# Substitutions in an antibody Fv directed at a RelE/ParE family toxin

The target is a bacterial type II toxin-antitoxin system toxin of the RelE/ParE family: MKIIYKDTFVERFEKQLKYIAKNNPKSARKLKSELLQRIKSIPENPYLFRKSIYFENDSIRDLVHKGYTIVFRIHENQIELFGFIRFQEKPTD

The starting binder is an antibody Fv: VH: QVQLQQSGSELVRPGASVKLSCKASGYYFSAAAMHWVKQRPGQGLEWIGTIDPMLGETYYDEKFKNKATLTVDTSSSTAFMQLSSLTSEDSAVYFCTRGEDGDYYSDEFEYWGQGTLVTVSA VL: QAVVTQESALTTSPGETVTLTCRSSTGAVAKGQYANWVQEKPDHFFTGLIGDTSNRFPGVPARFSGSLIGHKAALTITGAQTEDESVYFCALSSDNYAVFGGGTKLTVL

Predicted starting complex, target first:
């Protein structure tokens, strides 16, 4: 299975990592490495990831890691990453 | 179909600077580290340094710390190496090379560019 | 600075098993280092063979394998072929540093 990185994922993913890196470069590098490694494992068993809580579609799955959610679609012979979401730490956010 | 397309040969004078490019295609450019490697005629390979294209972090061999500067332009998927204060010792073929996506220190040097010849001549 | 040492040349014959080795001057290869093997064919044509000491890259023939033997990284070609006549480089890498060996010229006669 091929992994497709959609612009909607890439923009948010890189923006968040660059934001962390301003004050915590080692933490940003560690998070980047961990998330990319988890992404690389998706094609092995893509349906083992939970059904997305954001969409009513069994082919859309969530990868959750350290308060971040990567939303991907399973389509034919492809894994399409199209969402990147972080949970709010405060109710007003 | 990962490809690394390097810029053309350079003929330069001692004391000048040169900037080499490496245009990547066929993969998520920001996800994999990019390395630069020097090969002088009849000699082996010397690792120059690496850049993390996403975060901009760079690491250099001590020998090249004041010789090479690594940068990227992620919008064009292009890595650059500037060589400064050129001497005849800098005459070599220079390569860009990357590892597998997302695992940039344990699976290195899988894909290579075709090399750029730099000739420093008085 | 670490020095990575390889045999300068080895000769083998088609069908034989040959092992190339890679040693660090600073100690055993397994101490936080990863061995990578690269093949150079004529006209500066480089391709990676092995990463992470033993991981064969996609498309690399199964006759190539990587391992640790004692304190050295090793590239083993099981059933060498005439097309395997090349220069083979070892690189030892860690989090933010790498060093190439001098390369081994393999002749297949």
């Amino acid at each position: 299975m091929k992994i497709i990185y959609k612009d909607t994922f890439v923009e948010r993913f890189e923006k968040q990592l660059k934001y962390i890196a301003k004050n915590n470069p080692k933490s940003a590098r560690k998070l980047k490495s961990e998330l990319l490694q988890r992404i690389k494992s998706i094609p092995e068993n893509p349906y083992l990831f939970r059904k997305s809580i954001y969409f009513e579609n069994d082919s859309i799955r969530d990868l959750v890691h350290k308060g971040y959610t990567i939303v991907f679609r399973i389509h034919e012979n492809q894994i399409e990453l199209f969402g990147f979401i972080r949970f709010q730490e405060k109710p007003t956010d | 179909q990962v490809q690394l397309q390097q810029s053309g040969s350079e003929l330069v004078r001692p004391g000048a600077s040169v900037k080499l490019s490496c245009k990547a295609s066929g993969y998520y450019f920001s996800a994999a580290a990019m390395h630069w490697v020097k090969q002088r005629p009849g000699q082996g390979l010397e690792w120059i340094g690496t850049i993390d294209p996403m975060l901009g972090e760079t690491y250099y061999d001590e020998k090249f710390k004041n010789k090479a500067t690594l940068t990227v332009d992620t919008s064009s998927s292009t890595a650059f190496m500037q060589l400064s204060s050129l001497t005849s010792e800098d005459s070599a073929v220079y390569f860009c090379t990357r590892g597998e996506d997302g695992d940039y220190y344990s699976d290195e040097f899988e894909y290579w560019g075709q090399g750029t010849l730099v000739t420093v001549s008085a | 600075q670490a020095v990575v040492t390889q045999e300068s040349a080895l000769t083998t014959s088609p069908g034989e098993t040959v092992t190339l080795t890679c040693r660090s001057s600073t100690g055993a290869v397994a101490k936080g280092q990863y061995a990578n093997w690269v093949q150079e064919k004529p006209d500066h044509f480089f391709t990676g063979l092995i990463g992470d000491t033993s991981n064969r890259f996609p498309g690399v023939p199964a006759r190539f394998s990587g391992s640790l033997i004692g304190h050295k990284a090793a590239l083993t070609i099981t059933g060498a072929q005439t097309e395997d006549e090349s220069v083979y480089f070892c690189a030892l890498s860690s989090d933010n540093y790498a060093v190439f060996g001098g390369g081994t010229k393999l002749t297949v006669l």

The site is mostly helical, running from Val10 to Lys40, with Tyr5 contributed by a strand. Binder residues carry the prefix H: (heavy chain) or L: (light chain), target residues carry none, and numbering is sequential along each chain. All structures and outcomes come from computation, not measurement. Each design is compared with the working design, the best so far, which is initially the starting Fv.

## 1. H:D103Y

Once H:D103Y is introduced, the predicted interaction with the target is essentially unaltered. H:Asp103, in CDR-H3, has no stable contact, and tyrosine only grazes Gln37, so the ring apparently finds little surface to cover. The working design stays as it is.

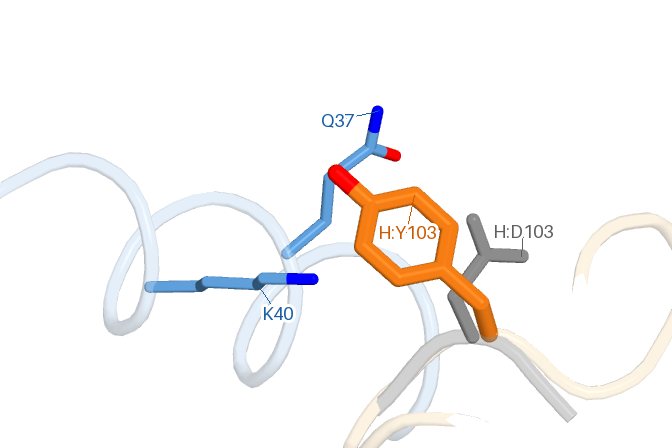
H:D103Y with Gln37 and Lys40; close-ups show the old side chain in gray, the new in orange and target residues in blue. Dashes in these pictures mark polar contacts in a single prediction; the description keeps to bonds found in a majority of the models.

## 2. H:A33D

Here is the call for H:A33D: predicted binding is up. H:Ala33, in CDR-H1, makes no lasting contact, whereas aspartate forms a salt bridge with Arg29. H:Asp52 also pairs with Arg29, while H:Tyr59 loses its hydrogen bond to it. Two carboxylates around one arginine probably outweigh that loss. This becomes the working design.

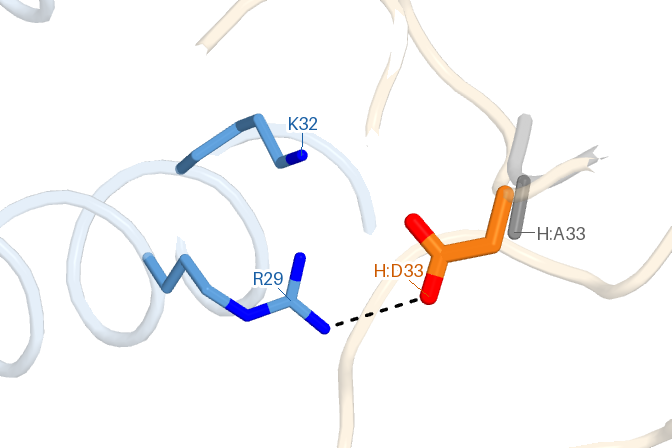
H:A33D with Arg29 and Lys32.

## 3. H:D103P

The H:D103P variant's modelled grip on the target is looser than before. Aspartate now brushes Ser33 and Gln37, and proline packs against Gln37, so the contacts do not explain the decline. Since tyrosine is tolerated here, proline's constrained backbone may be responsible. H:Asp103 is retained.

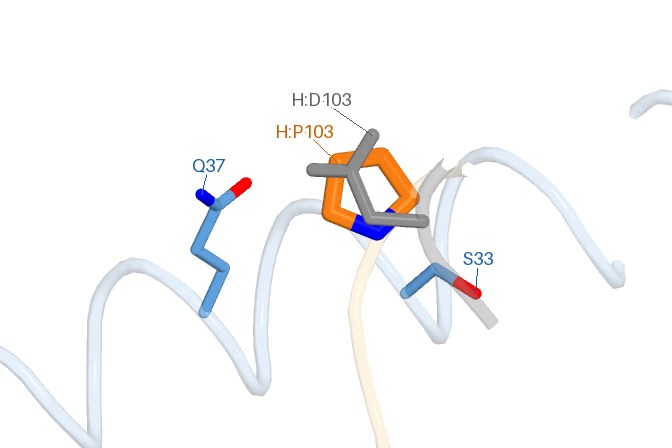
H:D103P with Ser33 and Gln37.

## 4. H:Y104F

With H:Y104F, the predicted interaction persists at about the same strength. H:Tyr104, in CDR-H3, skims Lys30 and Glu34; phenylalanine instead lies against Arg29, Lys32 and Ser33, and H:Tyr28 adds packing on Glu14. The hydroxyl seems dispensable at this stage, but removing it brings no net benefit, and tyrosine stays.

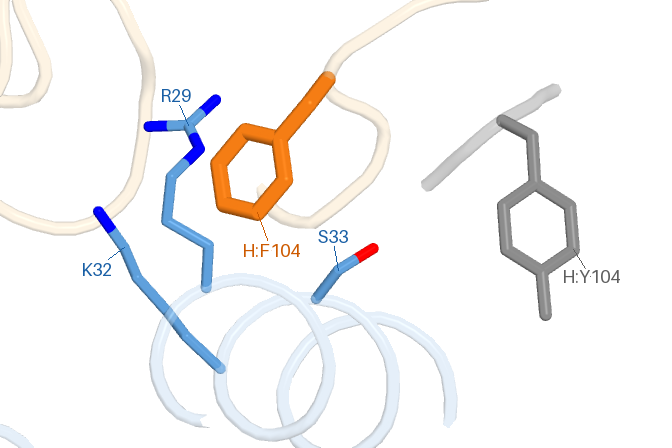
H:Y104F with Arg29, Lys32 and Ser33, the old binder superposed on the new pose.

## 5. H:Y28H

For H:Y28H, the call is that predicted binding is sharply down. H:Tyr28, in CDR-H1, rests on Tyr5 and Val10 and hydrogen-bonds to Glu14. Histidine yields no reliable pose; its smaller, more polar ring presumably cannot serve both roles. The substitution is dropped.

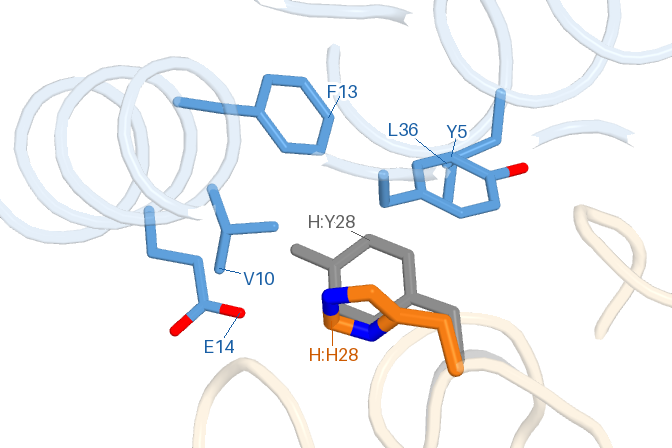
H:Y28H with Tyr5, Val10, Phe13, Glu14 and Leu36, the variant superposed on the earlier pose.

## 6. H:L55Q

The H:L55Q variant's computed grip is far looser than before. H:Leu55, in CDR-H2, nestles among Leu17, Lys18, Ala28 and Arg29, whereas glutamine packs only against Ala21. A polar amide likely suits this patch poorly, since even lysine and arginine offer nonpolar stems. Leucine is kept.

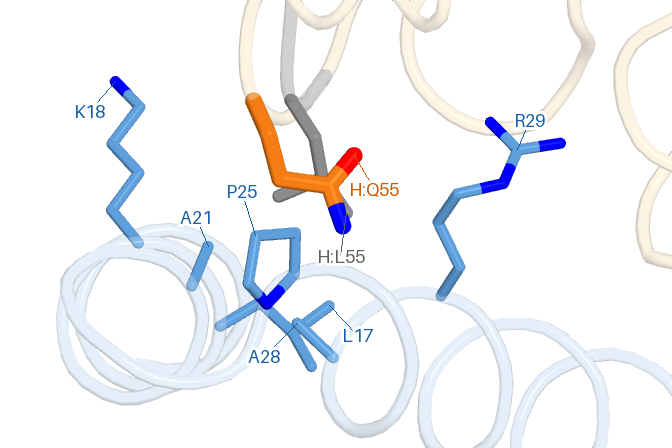
H:L55Q with Leu17, Lys18, Ala21, Pro25, Ala28 and Arg29.

## 7. H:S30D

Once H:S30D is introduced, the predicted interaction weakens greatly. H:Ser30, in CDR-H1, lightly touches Glu14, and the aspartate variant cannot be placed with confidence. Repulsion between neighboring carboxylates is a plausible cause. Serine remains.

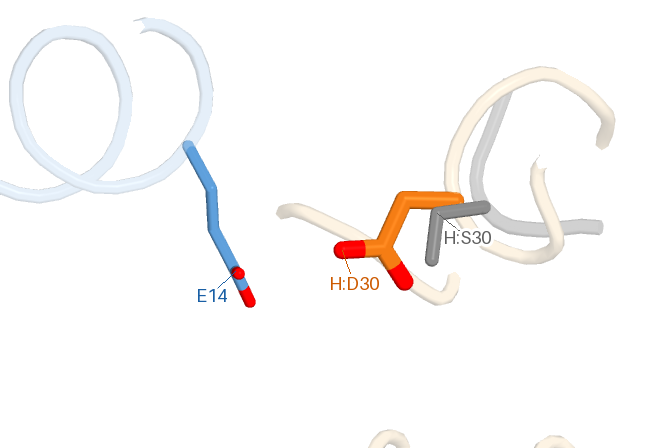
H:S30D with Glu14.

## 8. H:Y28R

The call for H:Y28R is that predicted binding is down. Arginine keeps the Val10 contact and pairs with Asp7, but gives up tyrosine's contacts with Tyr5 and Glu14. The pose shifts: H:Glu57 meets Pro25, H:Tyr104 meets Leu36 and L:Asp95 gains a backbone hydrogen bond to Arg29, while the H:Ala31–Leu36 packing and H:Glu100–Lys40 salt bridge disappear. The new charge pair apparently cannot replace the ring, and is not adopted.

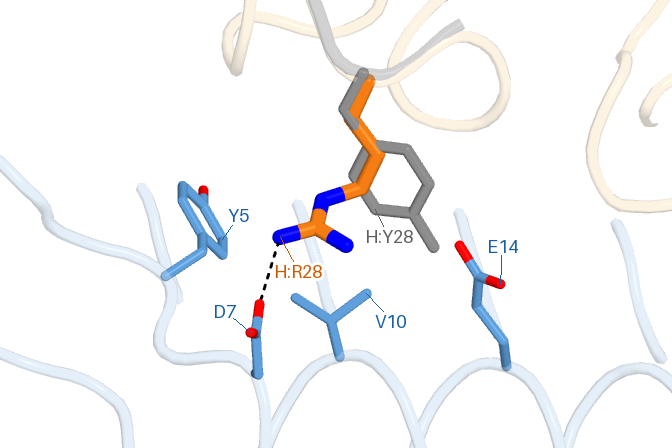
H:Y28R with Tyr5, Asp7, Val10 and Glu14, the old binder superposed on the new pose.

## 9. H:Y28Q

The H:Y28Q variant's predicted hold is much looser than before, and no dependable pose emerges. Glutamine can donate a hydrogen bond but has no ring to lay on Tyr5 and Val10. Together, the three replacements suggest that tyrosine's broad aromatic face matters. H:Tyr28 stays.

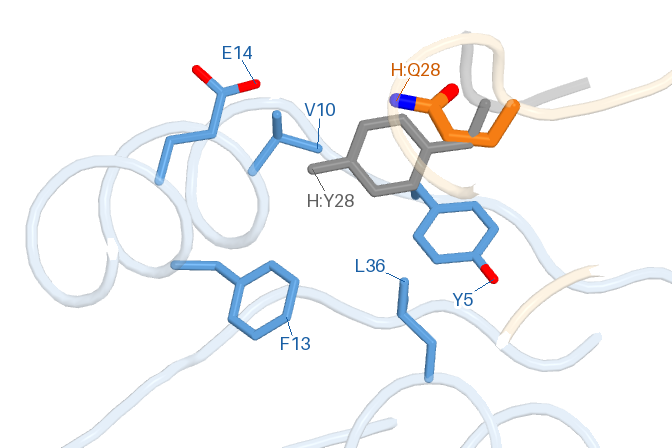
H:Y28Q with Tyr5, Val10, Phe13, Glu14 and Leu36.

## 10. H:M54V

Once H:M54V is introduced, the modelled interaction weakens. H:Met54, in CDR-H2, contacts Phe13, Glu14, Leu17 and Lys32; the shorter valine keeps all but Phe13. H:Leu55 also loses Lys18, although H:Tyr28 gains packing on Glu14 and H:Gly102 a backbone hydrogen bond to Gln37. Reach seems to count alongside hydrophobicity, and methionine is retained.

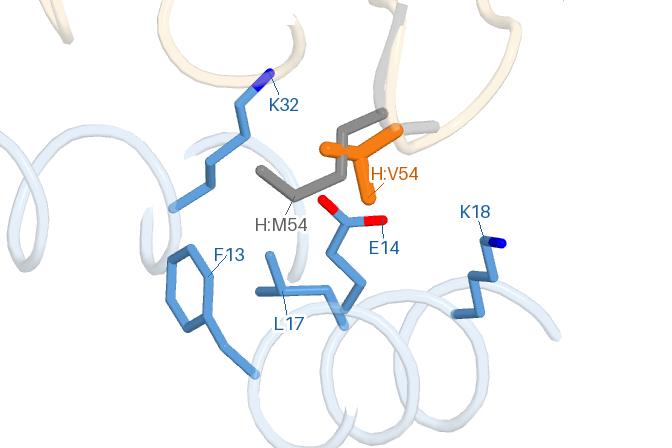
H:M54V with Phe13, Glu14, Leu17, Lys18 and Lys32.

## 11. H:Y105G

Here is the call for H:Y105G: predicted binding is up. Neither residue at this CDR-H3 position contacts the target steadily, so the effect appears indirect. H:Tyr104 gains a hydrogen bond to the Arg29 backbone, and H:Tyr28 adds packing on Phe13 and Glu14. Glycine may let the loop settle more favorably. The substitution joins H:A33D in the working design.

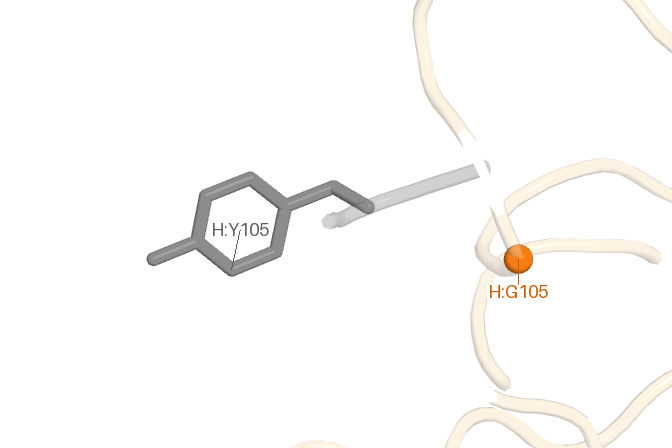
H:Y105G, the old binder superposed on the new pose, with no target residue near enough to draw.

## 12. H:A31D

The H:A31D variant's expected grip is far looser than before. H:Ala31, in CDR-H1, sits against Leu36, and aspartate trades that contact for a salt bridge with Lys40. Three hydrogen bonds vanish: H:Asp103 to Gln37, and the backbone bonds of H:Ser30 to Lys32 and H:Asp101 to Lys40. A charge beside Leu36 probably disrupts the close fit. Alanine is kept.

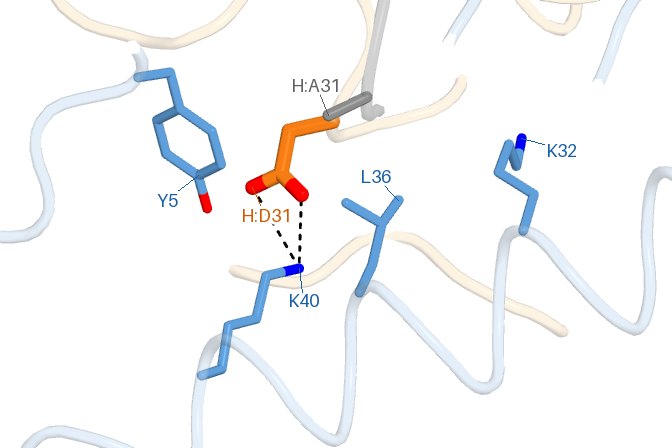
H:A31D with Tyr5, Lys32, Leu36 and Lys40.

## 13. H:S30K

With H:S30K, the predicted interaction weakens. Serine now hydrogen-bonds to Glu14 and, through the backbone, to Lys32. Lysine preserves the backbone bond and both packs and pairs with Glu14, but brings its positive charge near Lys18. Elsewhere, H:Tyr59 packs on Arg29 and H:Asp103 pairs with Lys40. Repulsion and added bulk may outweigh these gains. The working design is unchanged.

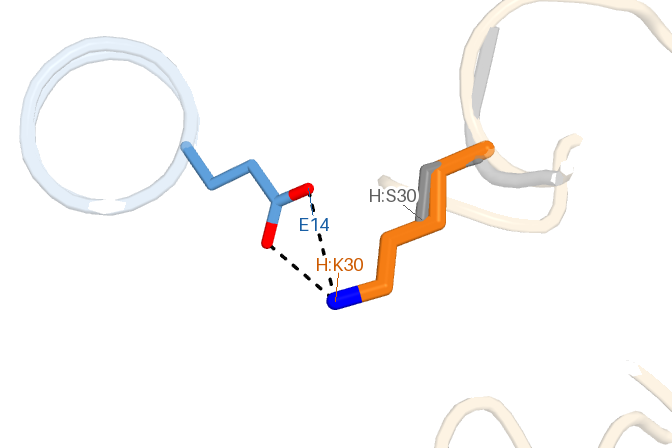
H:S30K with Glu14.

## 14. H:S30D

The call for H:S30D, now alongside H:Y105G, is that predicted binding is steeply down. The backbone bond to Lys32 survives, but serine's hydrogen bond to Glu14 gives way to a close approach of like charges, supporting the earlier inference. The H:Tyr28–Phe13, H:Asp103–Gln37 and H:Tyr104–Arg29 contacts are also lost. Serine again stays.

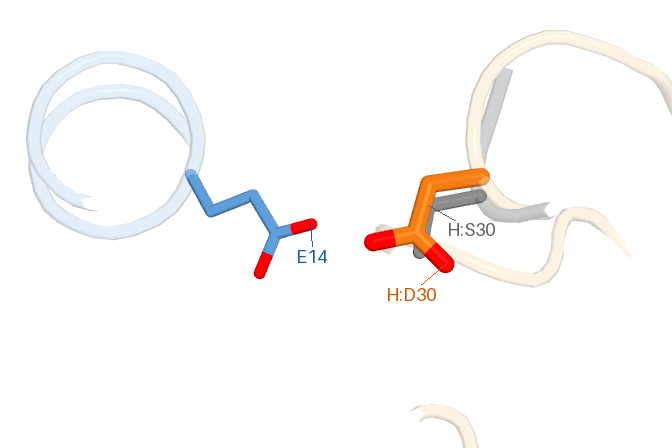
H:S30D with Glu14.

## 15. H:E57L

The H:E57L variant's modelled grip is tighter than before. H:Glu57, in CDR-H2, pairs with Arg29 in the starting Fv but by now only grazes Pro25. Leucine packs against both. H:Tyr59 hydrogen-bonds to and packs on Arg29, and H:Asp52 packs on Lys32, though H:Tyr28 loses Phe13. With aspartates already meeting the charge of Arg29, nonpolar cover seems more useful here. The substitution is carried forward.

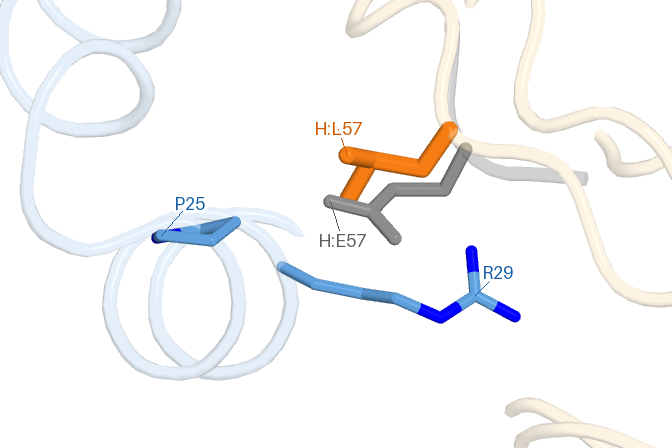
H:E57L with Pro25 and Arg29.

## 16. H:S30L

Once H:S30L is introduced, the predicted interaction weakens. Leucine keeps the backbone bond to Lys32 and leans on Glu14, but its side chain cannot hydrogen-bond. H:Tyr28 loses both its bond and its packing with Glu14, and H:Asp52 its packing on Lys32. Acidic, basic and nonpolar replacements all fare worse, suggesting that a small neutral donor fits best. H:Ser30 is retained.

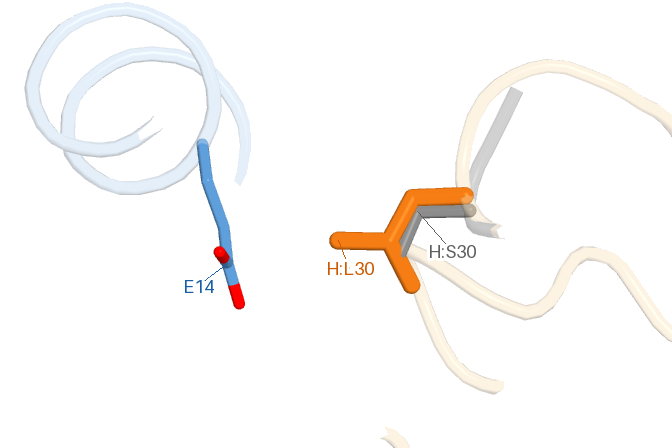
H:S30L with Glu14.

## The final design and what the target favors

The best design is design 15, H:A33D + H:Y105G + H:E57L, which has a confidently modelled interface and is predicted to bind far better than the starting Fv: VH: QVQLQQSGSELVRPGASVKLSCKASGYYFSAADMHWVKQRPGQGLEWIGTIDPMLGLTYYDEKFKNKATLTVDTSSSTAFMQLSSLTSEDSAVYFCTRGEDGDYGSDEFEYWGQGTLVTVSA VL: QAVVTQESALTTSPGETVTLTCRSSTGAVAKGQYANWVQEKPDHFFTGLIGDTSNRFPGVPARFSGSLIGHKAALTITGAQTEDESVYFCALSSDNYAVFGGGTKLTVL

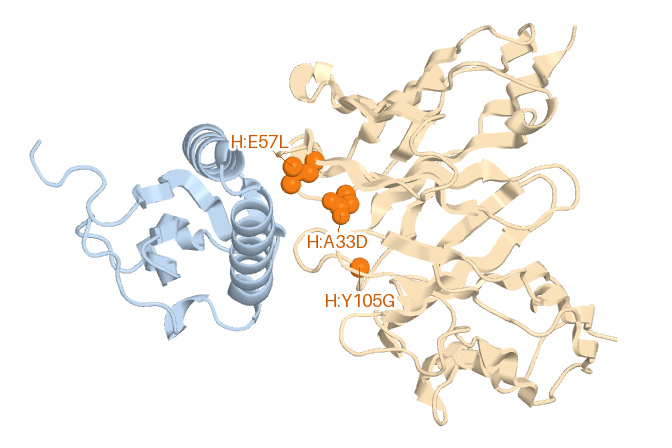
The final complex, with the target in pale blue, the binder in pale orange and side chains differing from the start as orange spheres.

The predictions favor an interface carried mainly by the heavy chain. H:Tyr28 supplies an aromatic face for Tyr5 and Val10 and shares Glu14 with the small hydroxyl side chain of H:Ser30. Leu36 suits the compact, nonpolar H:Ala31. The patch around Phe13, Leu17 and Ala28 favors hydrophobic side chains with sufficient reach, as in H:Met54 and H:Leu55.

Arg29 is best met by both charge and packing: H:Asp33 and H:Asp52 provide carboxylates, the latter also pairing with Lys32, while H:Leu57, H:Tyr59 and H:Tyr104 lie against it. In CDR-H3, H:Asp101 pairs with Lys40, H:104 tolerates either aromatic tried, and glycine is preferred to tyrosine at H:105.

The predictions disfavor acids at H:30 and H:31, bulk at H:30, polar replacements for H:Tyr28 or H:Leu55, a shorter side chain at H:54 and proline at H:103. A new salt bridge is favored where it fills an unused position, but not where it displaces existing packing or hydrogen bonds.